Mutating a nanobody against a Spirochaetota nucleotidyltransferase domain protein

The target was the polymerase beta nucleotidyltransferase domain-containing protein from Spirochaetota.

Target sequence: MDIDISRVREFLREKQARRRSRLEERLKQAQEDAGRIIEHFGRRYSPRRIYQWGSLVETRNFSEISDIDIGVEGLSGPEQYFAMLGDAMSMTRFPVDLLELDKLGAETADHIRRRGRLVYERPAAG

Starting nanobody, numbered sequentially along the chain: QVQLQESGGGLVQAGGSLRVSCAASGRLFRYTFLAWFRQAPGKEREFLAAMSWRGQIWYGDSVRGRFTISRDYAKNSVDLQLDGLRPEDTAVYYCAALVLVKTGLDVTLEEYWGQGTQVTVSS

Backbone model:
């Protein structure tokens, strides 16, 4: 029998370690892109609030198919939503999931607010 | 690559209701929005309602509370329920698919329009 079980075990460990390293690099790139997108949204569109959620926040769930998940509140209408989505799409190679929390069912929106991270809030009027 | 066919228009009395349907051929993917517009003679095309691929819904200000957009999975359609119709709602109602298409980091908008369905509301 030519099978060396310890060599097979080591090959599988190396393969898994390489996958883990690639996911870590991908996660870092996605988080950097999300940060630039959020800063851009705050500066250009001044929504009331921006949340980051999903596997960029709960990173144990991050995978090769993960999206950049952003929730927003306080948009002026669908035209602003489209503009923001288009901007985000042009700023990253990752899929973007932009959700307007005011347009979701209350339970879903509350889940995003609780499990997500508030990353921008419009300054209060003086 | 997206083809849209509206149906359900017709003549209805003021105060009545009508349901217009938009059958979409092909698969609707990420960054696709299905929308209803209308256009009366001599007026600009008016936004009525839209639904995203995630089920987010927007309504135009003038029709909020009277019109309801929904997805009918059995018919593979996106429908607009028109309630409390008034003579000023008389128009051609258009379904549209608005698709943000990405090539690398370049983003463009593709528009696919149906032929429209006439809604006429008599006094």
């Amino acid at each position: 029998m030519d099978i060396d079980i310890s060599r097979v075990r080591e090959f599988l460990r190396e393969k898994q370690a390489r996958r883990r390293s690639r996911l870590e690099e991908r996660l870092k790139q996605a988080q950097e892109d999300a940060g630039r997108i959020i800063e851009h949204f705050g500066r250009r569109y001044s929504p009331r609030r921006i949340y980051q959620w999903g596997s960029l926040v709960e990173t144990r769930n991050f995978s090769e198919i993960s999206d950049i998940d952003i929730g927003v509140e306080g948009l002026s209408g669908p035209e602003q939503y489209f503009a923001m989505l288009g901007d985000a799409m042009s700023m990253t190679r990752f899929p973007v999931d932009l959700l307007e929390l005011d347009k979701l069912g209350a339970e879903t929106a509350d889940h995003i607010r609780r499990r997500g991270r508030l990353v921008y809030e419009r300054p209060a009027a003086g | 690559q997206v083809q849209l066919q509206e149906s359900g228009g017709g003549l209805v009395q003021a105060g009545g209701s009508l349901r217009v349907s938009c059958a979409a051929s092909g698969r609707l993917f990420r960054y696709t929005f299905l929308a209803w517009f209308r256009q009366a003679p001599g007026k600009e095309r008016e936004f009525l309602a839209a639904m995203s691929w995630r089920g987010q819904i927007w309504y135009g200000d003038s029709v909020r509370g009277r019109f309801t957009i929904s997805r009918d999975y059995a018919k593979n359609s996106v429908d607009l329920q028109l309630d409390g119709l008034r003579p000023e709602d008389t128009a051609v109602y258009y379904c549209a698919a608005l698709v943000l298409v990405k090539t690398g980091l370049d983003v463009t908008l593709e528009e696919y329009w149906g032929q429209g369905t006439q809604v006429t509301v008599s006094s």

All structures and binding outcomes described here were computed predictions, and none came from an assay.

The first step combined W53G in CDR2 with L98F in CDR3, and the model expected binding to rise. The binder's W53 had rested against target L85, and its L98 had grazed target F82, but neither replacement made a steady contact. Nearby, binder Q56 gave up a hydrogen bond to the backbone of target L98 and reached target L104, while binder I57 formed a backbone hydrogen bond with target K103. Removing the bulky indole may have let CDR2 settle differently, although neither mutation was tested alone. The pair became the reference, the best design so far, on which further mutations were made.

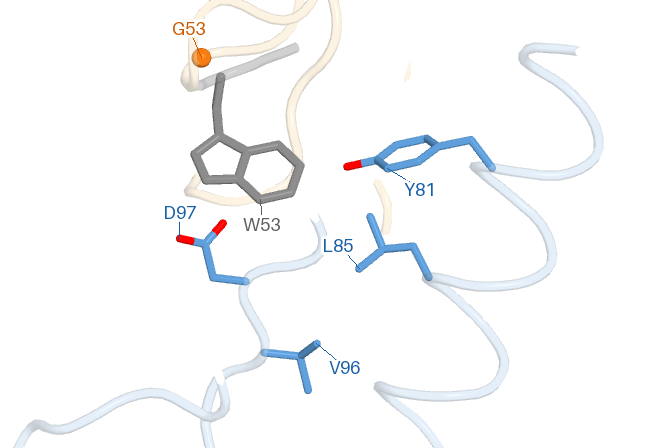
W53G near target Y81, L85, V96 and D97, with the old side chain gray, the new one orange and target residues blue. Throughout, dashed lines are the polar contacts of just the one model drawn; some don't hold up in repeat predictions, and the text doesn't count them.

Relative to this reference, R54D in CDR2 made the nanobody a poorer predicted binder. The arginine had formed a salt bridge with target D97 and lain against target L99. Aspartate instead set one negative charge beside another, a likely source of repulsion. Binder Q56 recovered its earlier hydrogen bond, but the loop lost its contacts with target K103 and L104. The mutation was dropped.

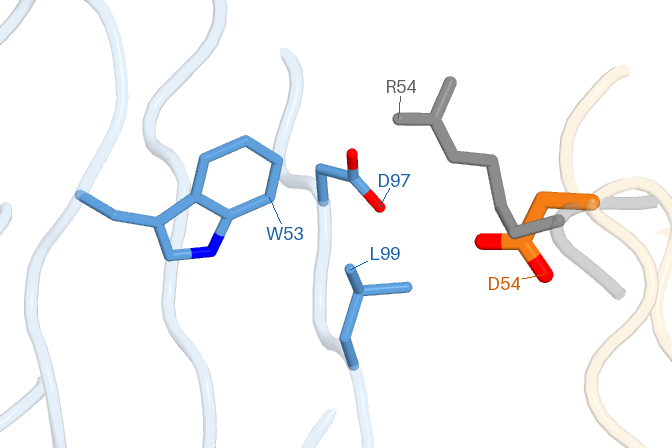
R54D beside target W53, D97 and L99.

With F29N in CDR1 and F98L, T103Y and T108E in CDR3, predicted affinity was maintained. None of these binder positions held a steady contact before or after, which probably explained why such different side chains were tolerated. The reference stayed as it was.

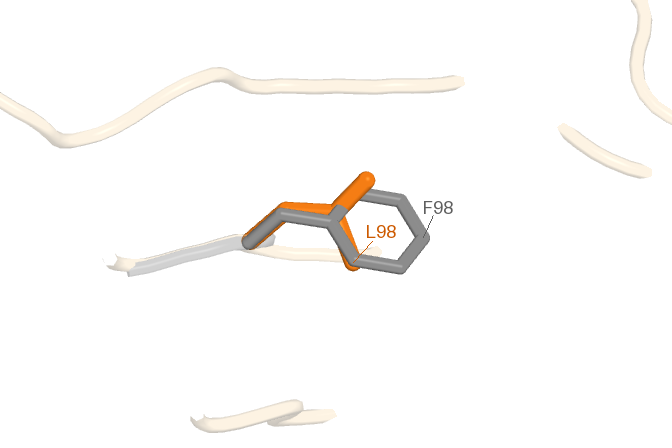
F98L, with no target residue close enough to be drawn.

The next step joined R30Q and F33H in CDR1, G55A in CDR2 and K102L in CDR3. The variant was probably a far worse binder, and it could not be placed reliably on the target. In the reference, binder R30 paired with target D67, F33 lay against target Y81, F82 and L85, and G55 skirted target K103 and L104. Binder K102 leaned on target M89 and hydrogen-bonded to the backbone of M89 and T92. Glutamine lacked the charge, histidine was more polar than phenylalanine, and a leucine side chain could donate no hydrogen bonds. Any of these might have mattered, and the set was discarded.

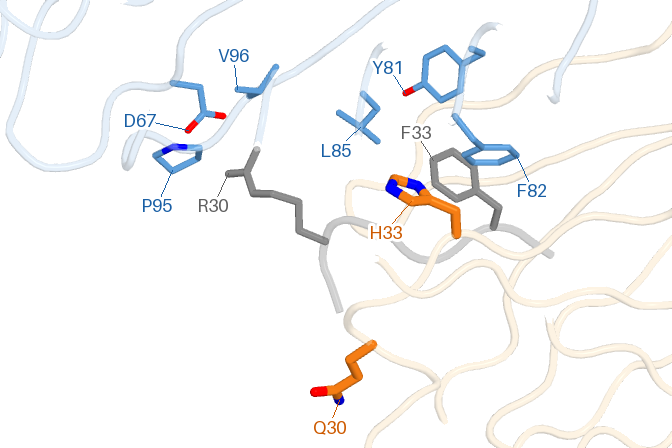
F33H and R30Q among target D67, Y81, F82, L85, P95 and V96.

For L100F in CDR3, the direction of predicted binding was upward. Leucine had touched target L85 and M89, and phenylalanine kept both while extending to F82 and G86. These residues formed a hydrophobic helix face, on which the glycine presumably left room for a broad, flat ring. The gain belonged to this mutation alone, and it entered the reference.

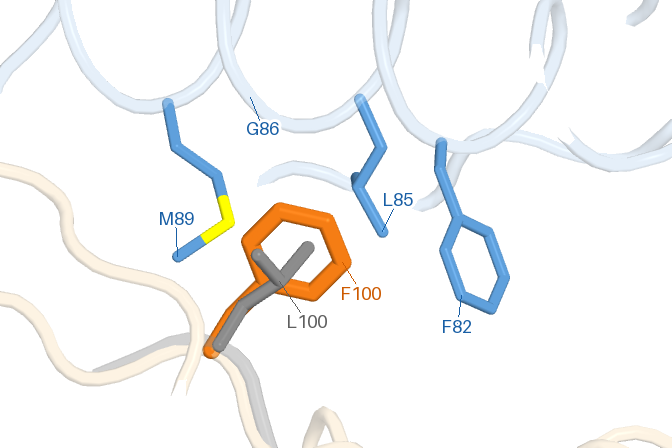
L100F against target F82, L85, G86 and M89.

For R54D together with K102W, the model expected binding to fall steeply and found no dependable arrangement of the complex. The pair removed the arginine that met target D97 and the lysine that bonded to the backbone of target M89 and T92. R54D had already been unfavorable in an earlier design, and a rigid indole was probably a poor substitute for lysine's flexible reach. Neither was kept.

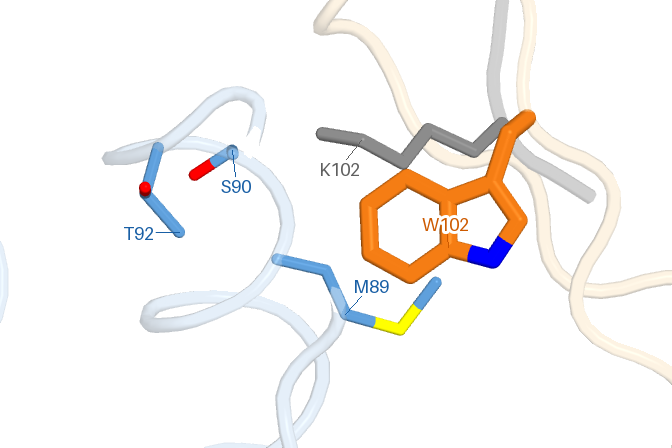
K102W near target M89, S90 and T92, with the variant laid onto the earlier design's pose.

Compared with the reference, Q56D and I57E in CDR2 with F98L and V107Y in CDR3 gave a much poorer predicted binder, whose position on the target was uncertain. Binder Q56 had hydrogen-bonded to target Y81 and the backbone of E100 while nestling against L99 and L104, and binder I57 had bonded to the K103 backbone. Binder F98 by now touched target F82, and V107 lay on target M89 and S90. New acids near target E100 may have been repelled, and tyrosine may have been too large for the valine's place. The causes could not be separated, and all were set aside.

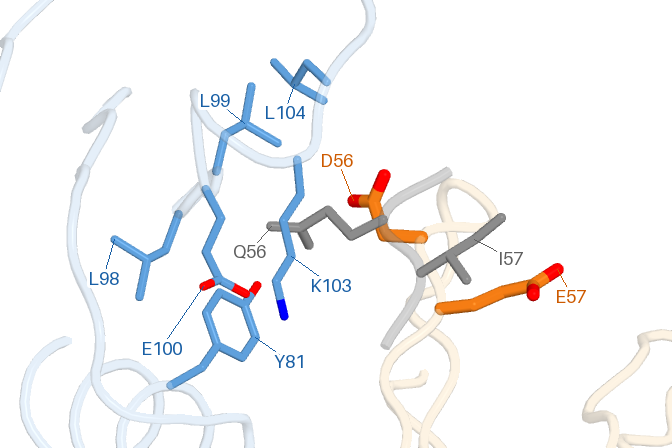
Q56D and I57E near target Y81, L98, L99, E100, K103 and L104.

When R30Y and Y31D in CDR1 were combined with K102Q and L105G in CDR3, predicted affinity decreased sharply, again without a credible bound structure. Binder Y31 had covered target L85 and M89 and hydrogen-bonded to the V96 backbone, a largely nonpolar site ill suited to aspartate. The other mutations removed the charge facing target D67, the lysine at the M89 and T92 backbone, and the leucine resting on target S90 and T92. No single loss could be blamed, and the reference was unchanged.

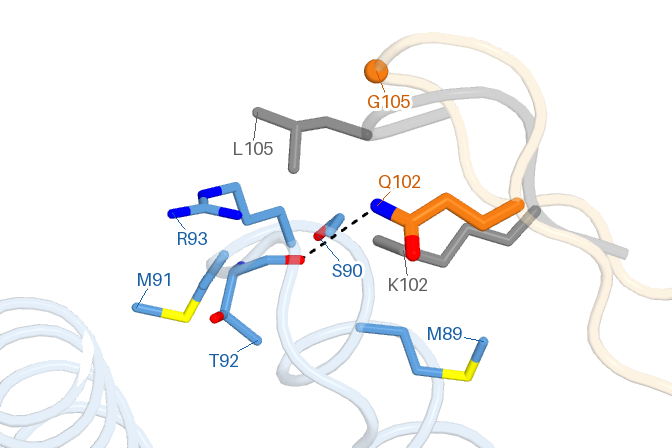
K102Q and L105G beside target M89, S90, M91, T92 and R93.

The variant carrying F29N and L34M in CDR1 with G53R and G55D in CDR2 was probably a better binder. Binder positions 29, 34 and 53 had no steady contact before or after, and D55 only brushed target K103 and L104, as the glycine had. The contacts therefore did not explain the gain, though a change in loop shape was possible. All four mutations passed into the reference.

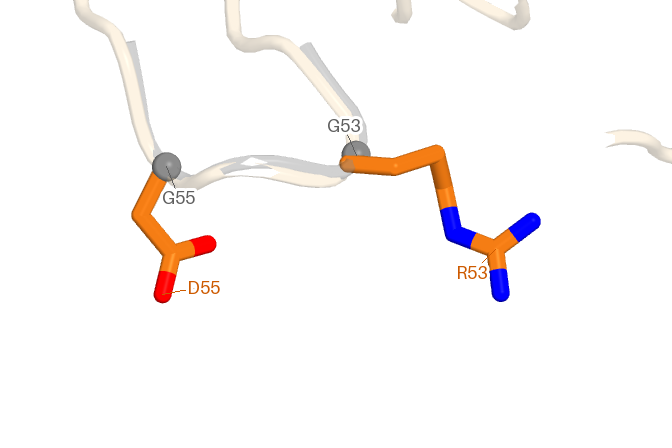
G55D and G53R, with no target residue close enough to be drawn.

With Y31L in CDR1 and L109D in CDR3, predicted binding moved downward. The tyrosine had spanned target L85, M89 and V96 and bonded to the V96 backbone, whereas leucine, shorter and without a hydroxyl, reached only M89. Binder L109 had touched target F82, and aspartate did not. Both changes thinned the cover over hydrophobic surface, a plausible reason for the decline, and neither was retained.

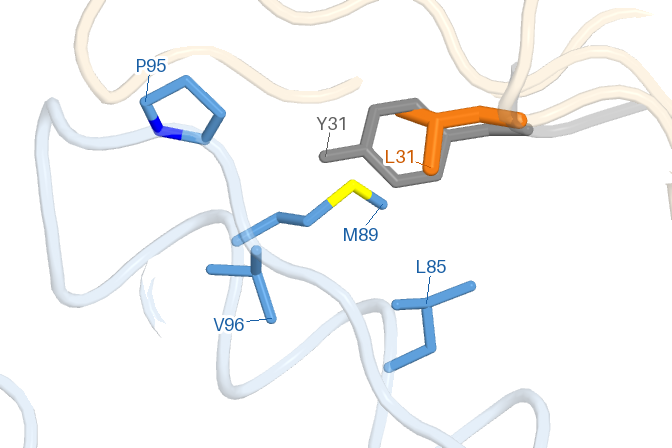
Y31L near target L85, M89, P95 and V96.

For V107M in CDR3, the model expected binding to fall. Valine had sat on target M89 and S90, while methionine lay on G86 and M89. At the same time binder F100 lost target G86, Y31 lost L85 and F98 lost F82. The longer chain appeared to intrude on the space of F100 and unsettle the neighboring rings, so that a conservative exchange proved costly. Valine stayed.

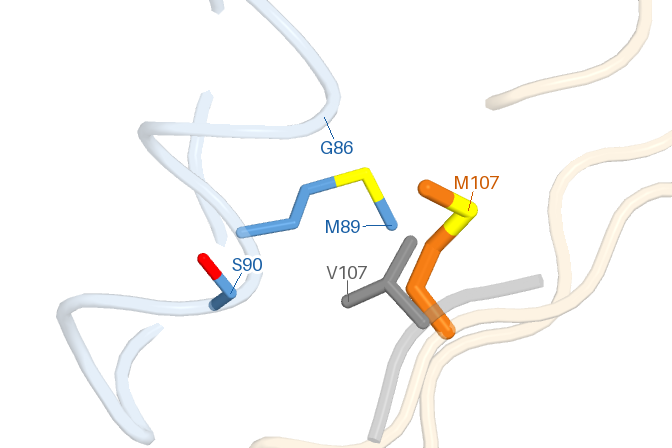
V107M against target G86, M89 and S90.

Relative to the reference, F98G in CDR3 made a poorer predicted binder. Glycine gave up the contact with target F82, which binder T32 and W58 now touched instead. CDR1 also lost the salt bridge from R30 to target D67 and the contacts of Y31 with target L85 and M89. The empty space seemed to let the interface shift, suggesting that a side chain here supported its neighbors. The phenylalanine was kept.

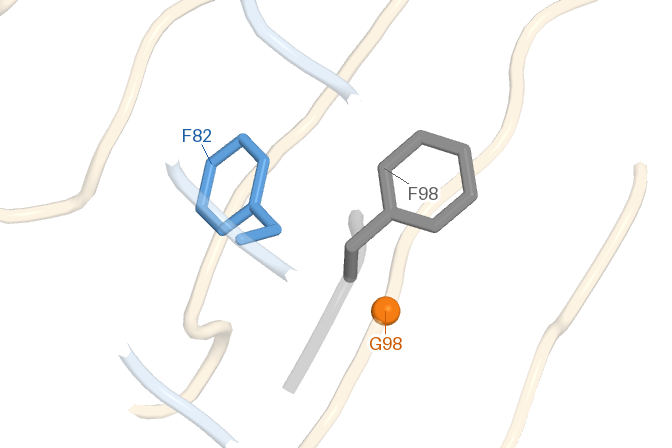
F98G beside target F82.

The predicted affinity of the variant pairing Y31L with F98M decreased. Methionine preserved the contact with target F82, although binder L109 lost its own. Leucine at binder position 31 again reached only target M89, without the hydrogen bond to V96. This repeated pattern pointed to the missing tyrosine, but a cost from methionine could not be excluded. The pair was not adopted.

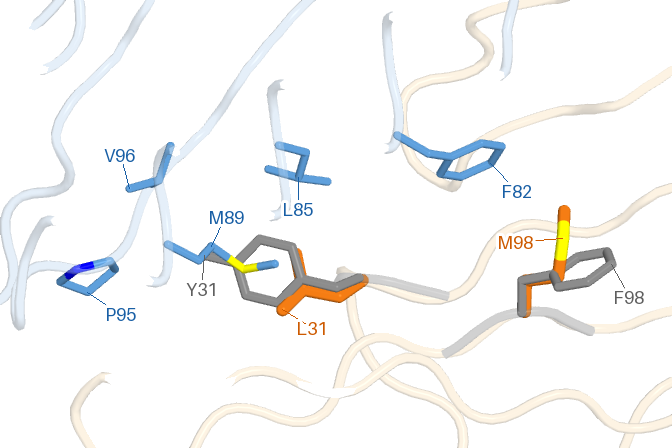
Y31L and F98M near target F82, L85, M89, P95 and V96.

D55E in CDR2 was probably a neutral change for binding. Both acids made only glancing contact with target K103 and L104, so the extra methylene apparently found nothing to engage. The reference kept aspartate.

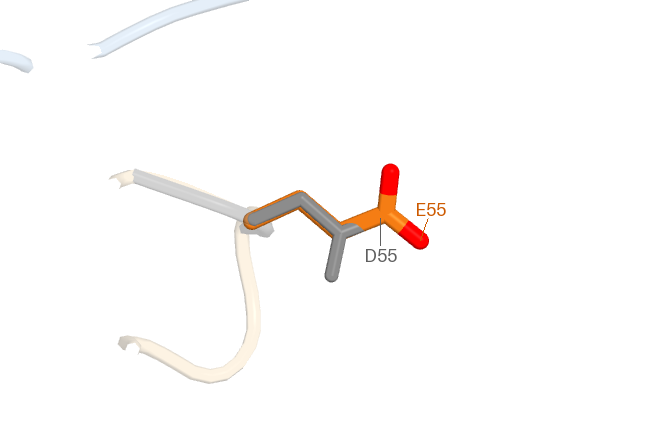
D55E, with no target residue close enough to be drawn.

For I57F in CDR2, predicted binding moved in neither direction. The hydrogen bond to target K103 ran from backbone to backbone and survived the exchange, which probably explained why a larger side chain mattered little. Isoleucine remained.

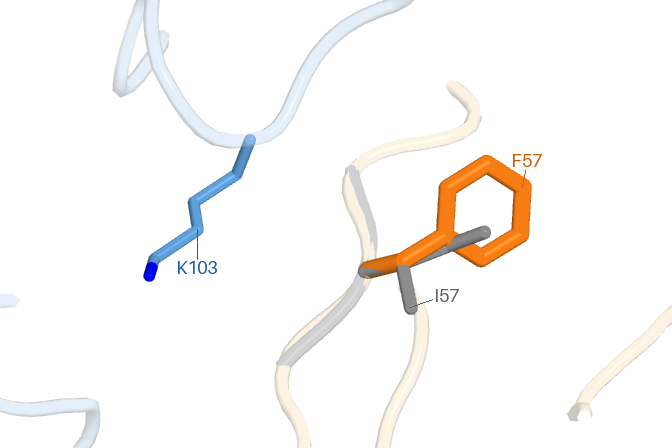
I57F beside target K103.

For W58F in CDR2 with F100I in CDR3, the model expected a large fall in binding. Phenylalanine at binder position 58 still met target P78, Y81 and K103, but without the indole NH it lost the hydrogen bond to target E100. Isoleucine at binder position 100 kept M89 and no longer reached target F82, L85 or G86. Binder Y31 also left target L85, and F98 and L109 left F82. Both the polar bond and the helix packing may have contributed, and the pair was rejected.

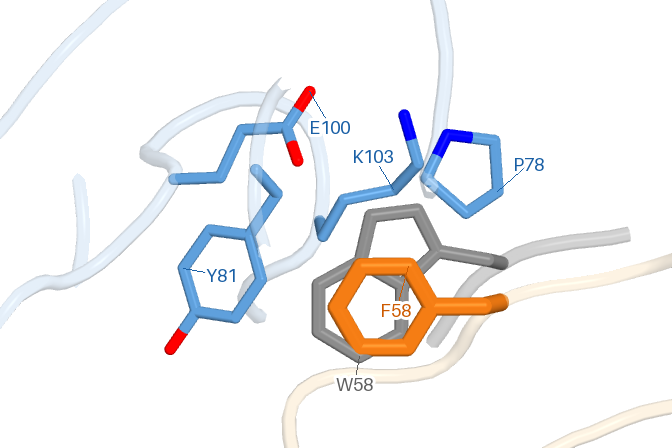
W58F among target P78, Y81, E100 and K103.

Against the reference, D55T and I57T in CDR2 with F100I and L109Q in CDR3 made a poorer predicted binder. Both threonines merely grazed target K103, and the backbone bond from binder position 57 was gone. Glutamine lost target F82, and I100 again touched only M89, while binder Y31 and F98 slipped from target L85 and F82. The recurrence suggested that a short, branched side chain could not replace the ring at position 100, though F100I was never tested alone. None was carried forward.

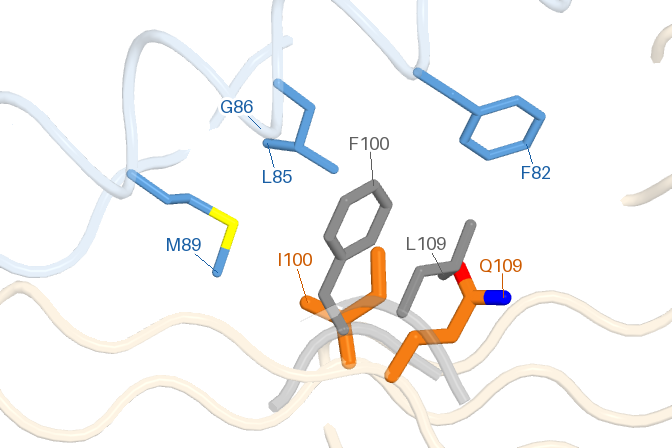
F100I and L109Q near target F82, L85, G86 and M89.

With F33D in CDR1 and F100M in CDR3, predicted affinity decreased greatly. Methionine reached the same target residues as F100 had, but aspartate kept only F82 and lost Y81 and L85. Binder F98 and L109 also parted from target F82. A charge in place of a ring on this hydrophobic patch was the likelier cause, though the pairing left that unproven. The reference stood.

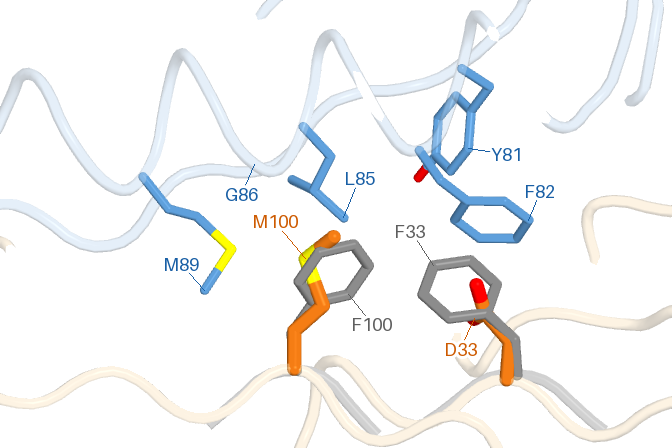
F100M and F33D against target Y81, F82, L85, G86 and M89.

The best design overall differed from the start by F29N, L34M, W53R (by way of glycine), G55D, L98F and L100F. It was predicted to bind far better than the starting nanobody, and its interface was modelled with confidence.

Final sequence: QVQLQESGGGLVQAGGSLRVSCAASGRLNRYTFMAWFRQAPGKEREFLAAMSRRDQIWYGDSVRGRFTISRDYAKNSVDLQLDGLRPEDTAVYYCAAFVFVKTGLDVTLEEYWGQGTQVTVSS

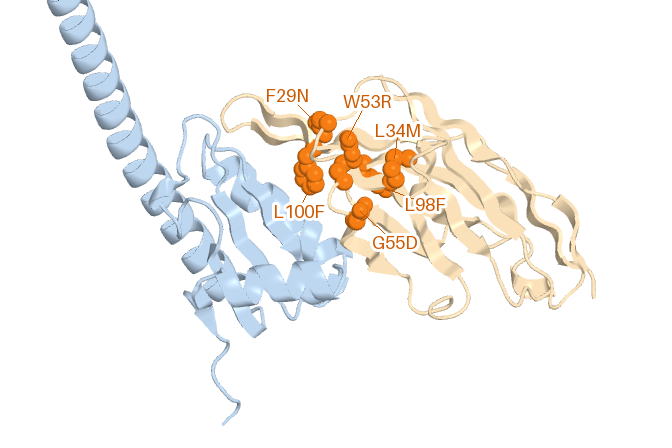
The final complex, with the target pale blue, the binder pale orange and the side chains that differ from the start as orange spheres.

Taken together, the predictions favored close hydrophobic cover of the target helix bearing Y81, F82, L85, G86 and M89. Binder F33 and F100 supplied aromatic rings, Y31 added a ring and a hydrogen bond to the target V96 backbone, and F98, L109 and a compact V107 filled in around them. Single mutations supported this at positions 98, 100 and 107, while the evidence at 31, 33 and 109 came from combinations.

Around that patch, the predictions favored a positive R54 opposite target D97. The better designs also kept binder R30 at target D67, K102 at the backbone of M89 and T92, Q56 at Y81 and the E100 backbone, W58 bonded to E100, and L105 near T92, although these were changed only in groups. Binder positions 55 and 57 allowed some variation, with the backbone bond from 57 to target K103 intact in the designs that fared well. The changes to avoid, on these predictions, were acids facing target D97 or the hydrophobic helix, shrinking the binder's rings at 31, 33 and 100, emptying position 98, and lengthening the side chain at 107.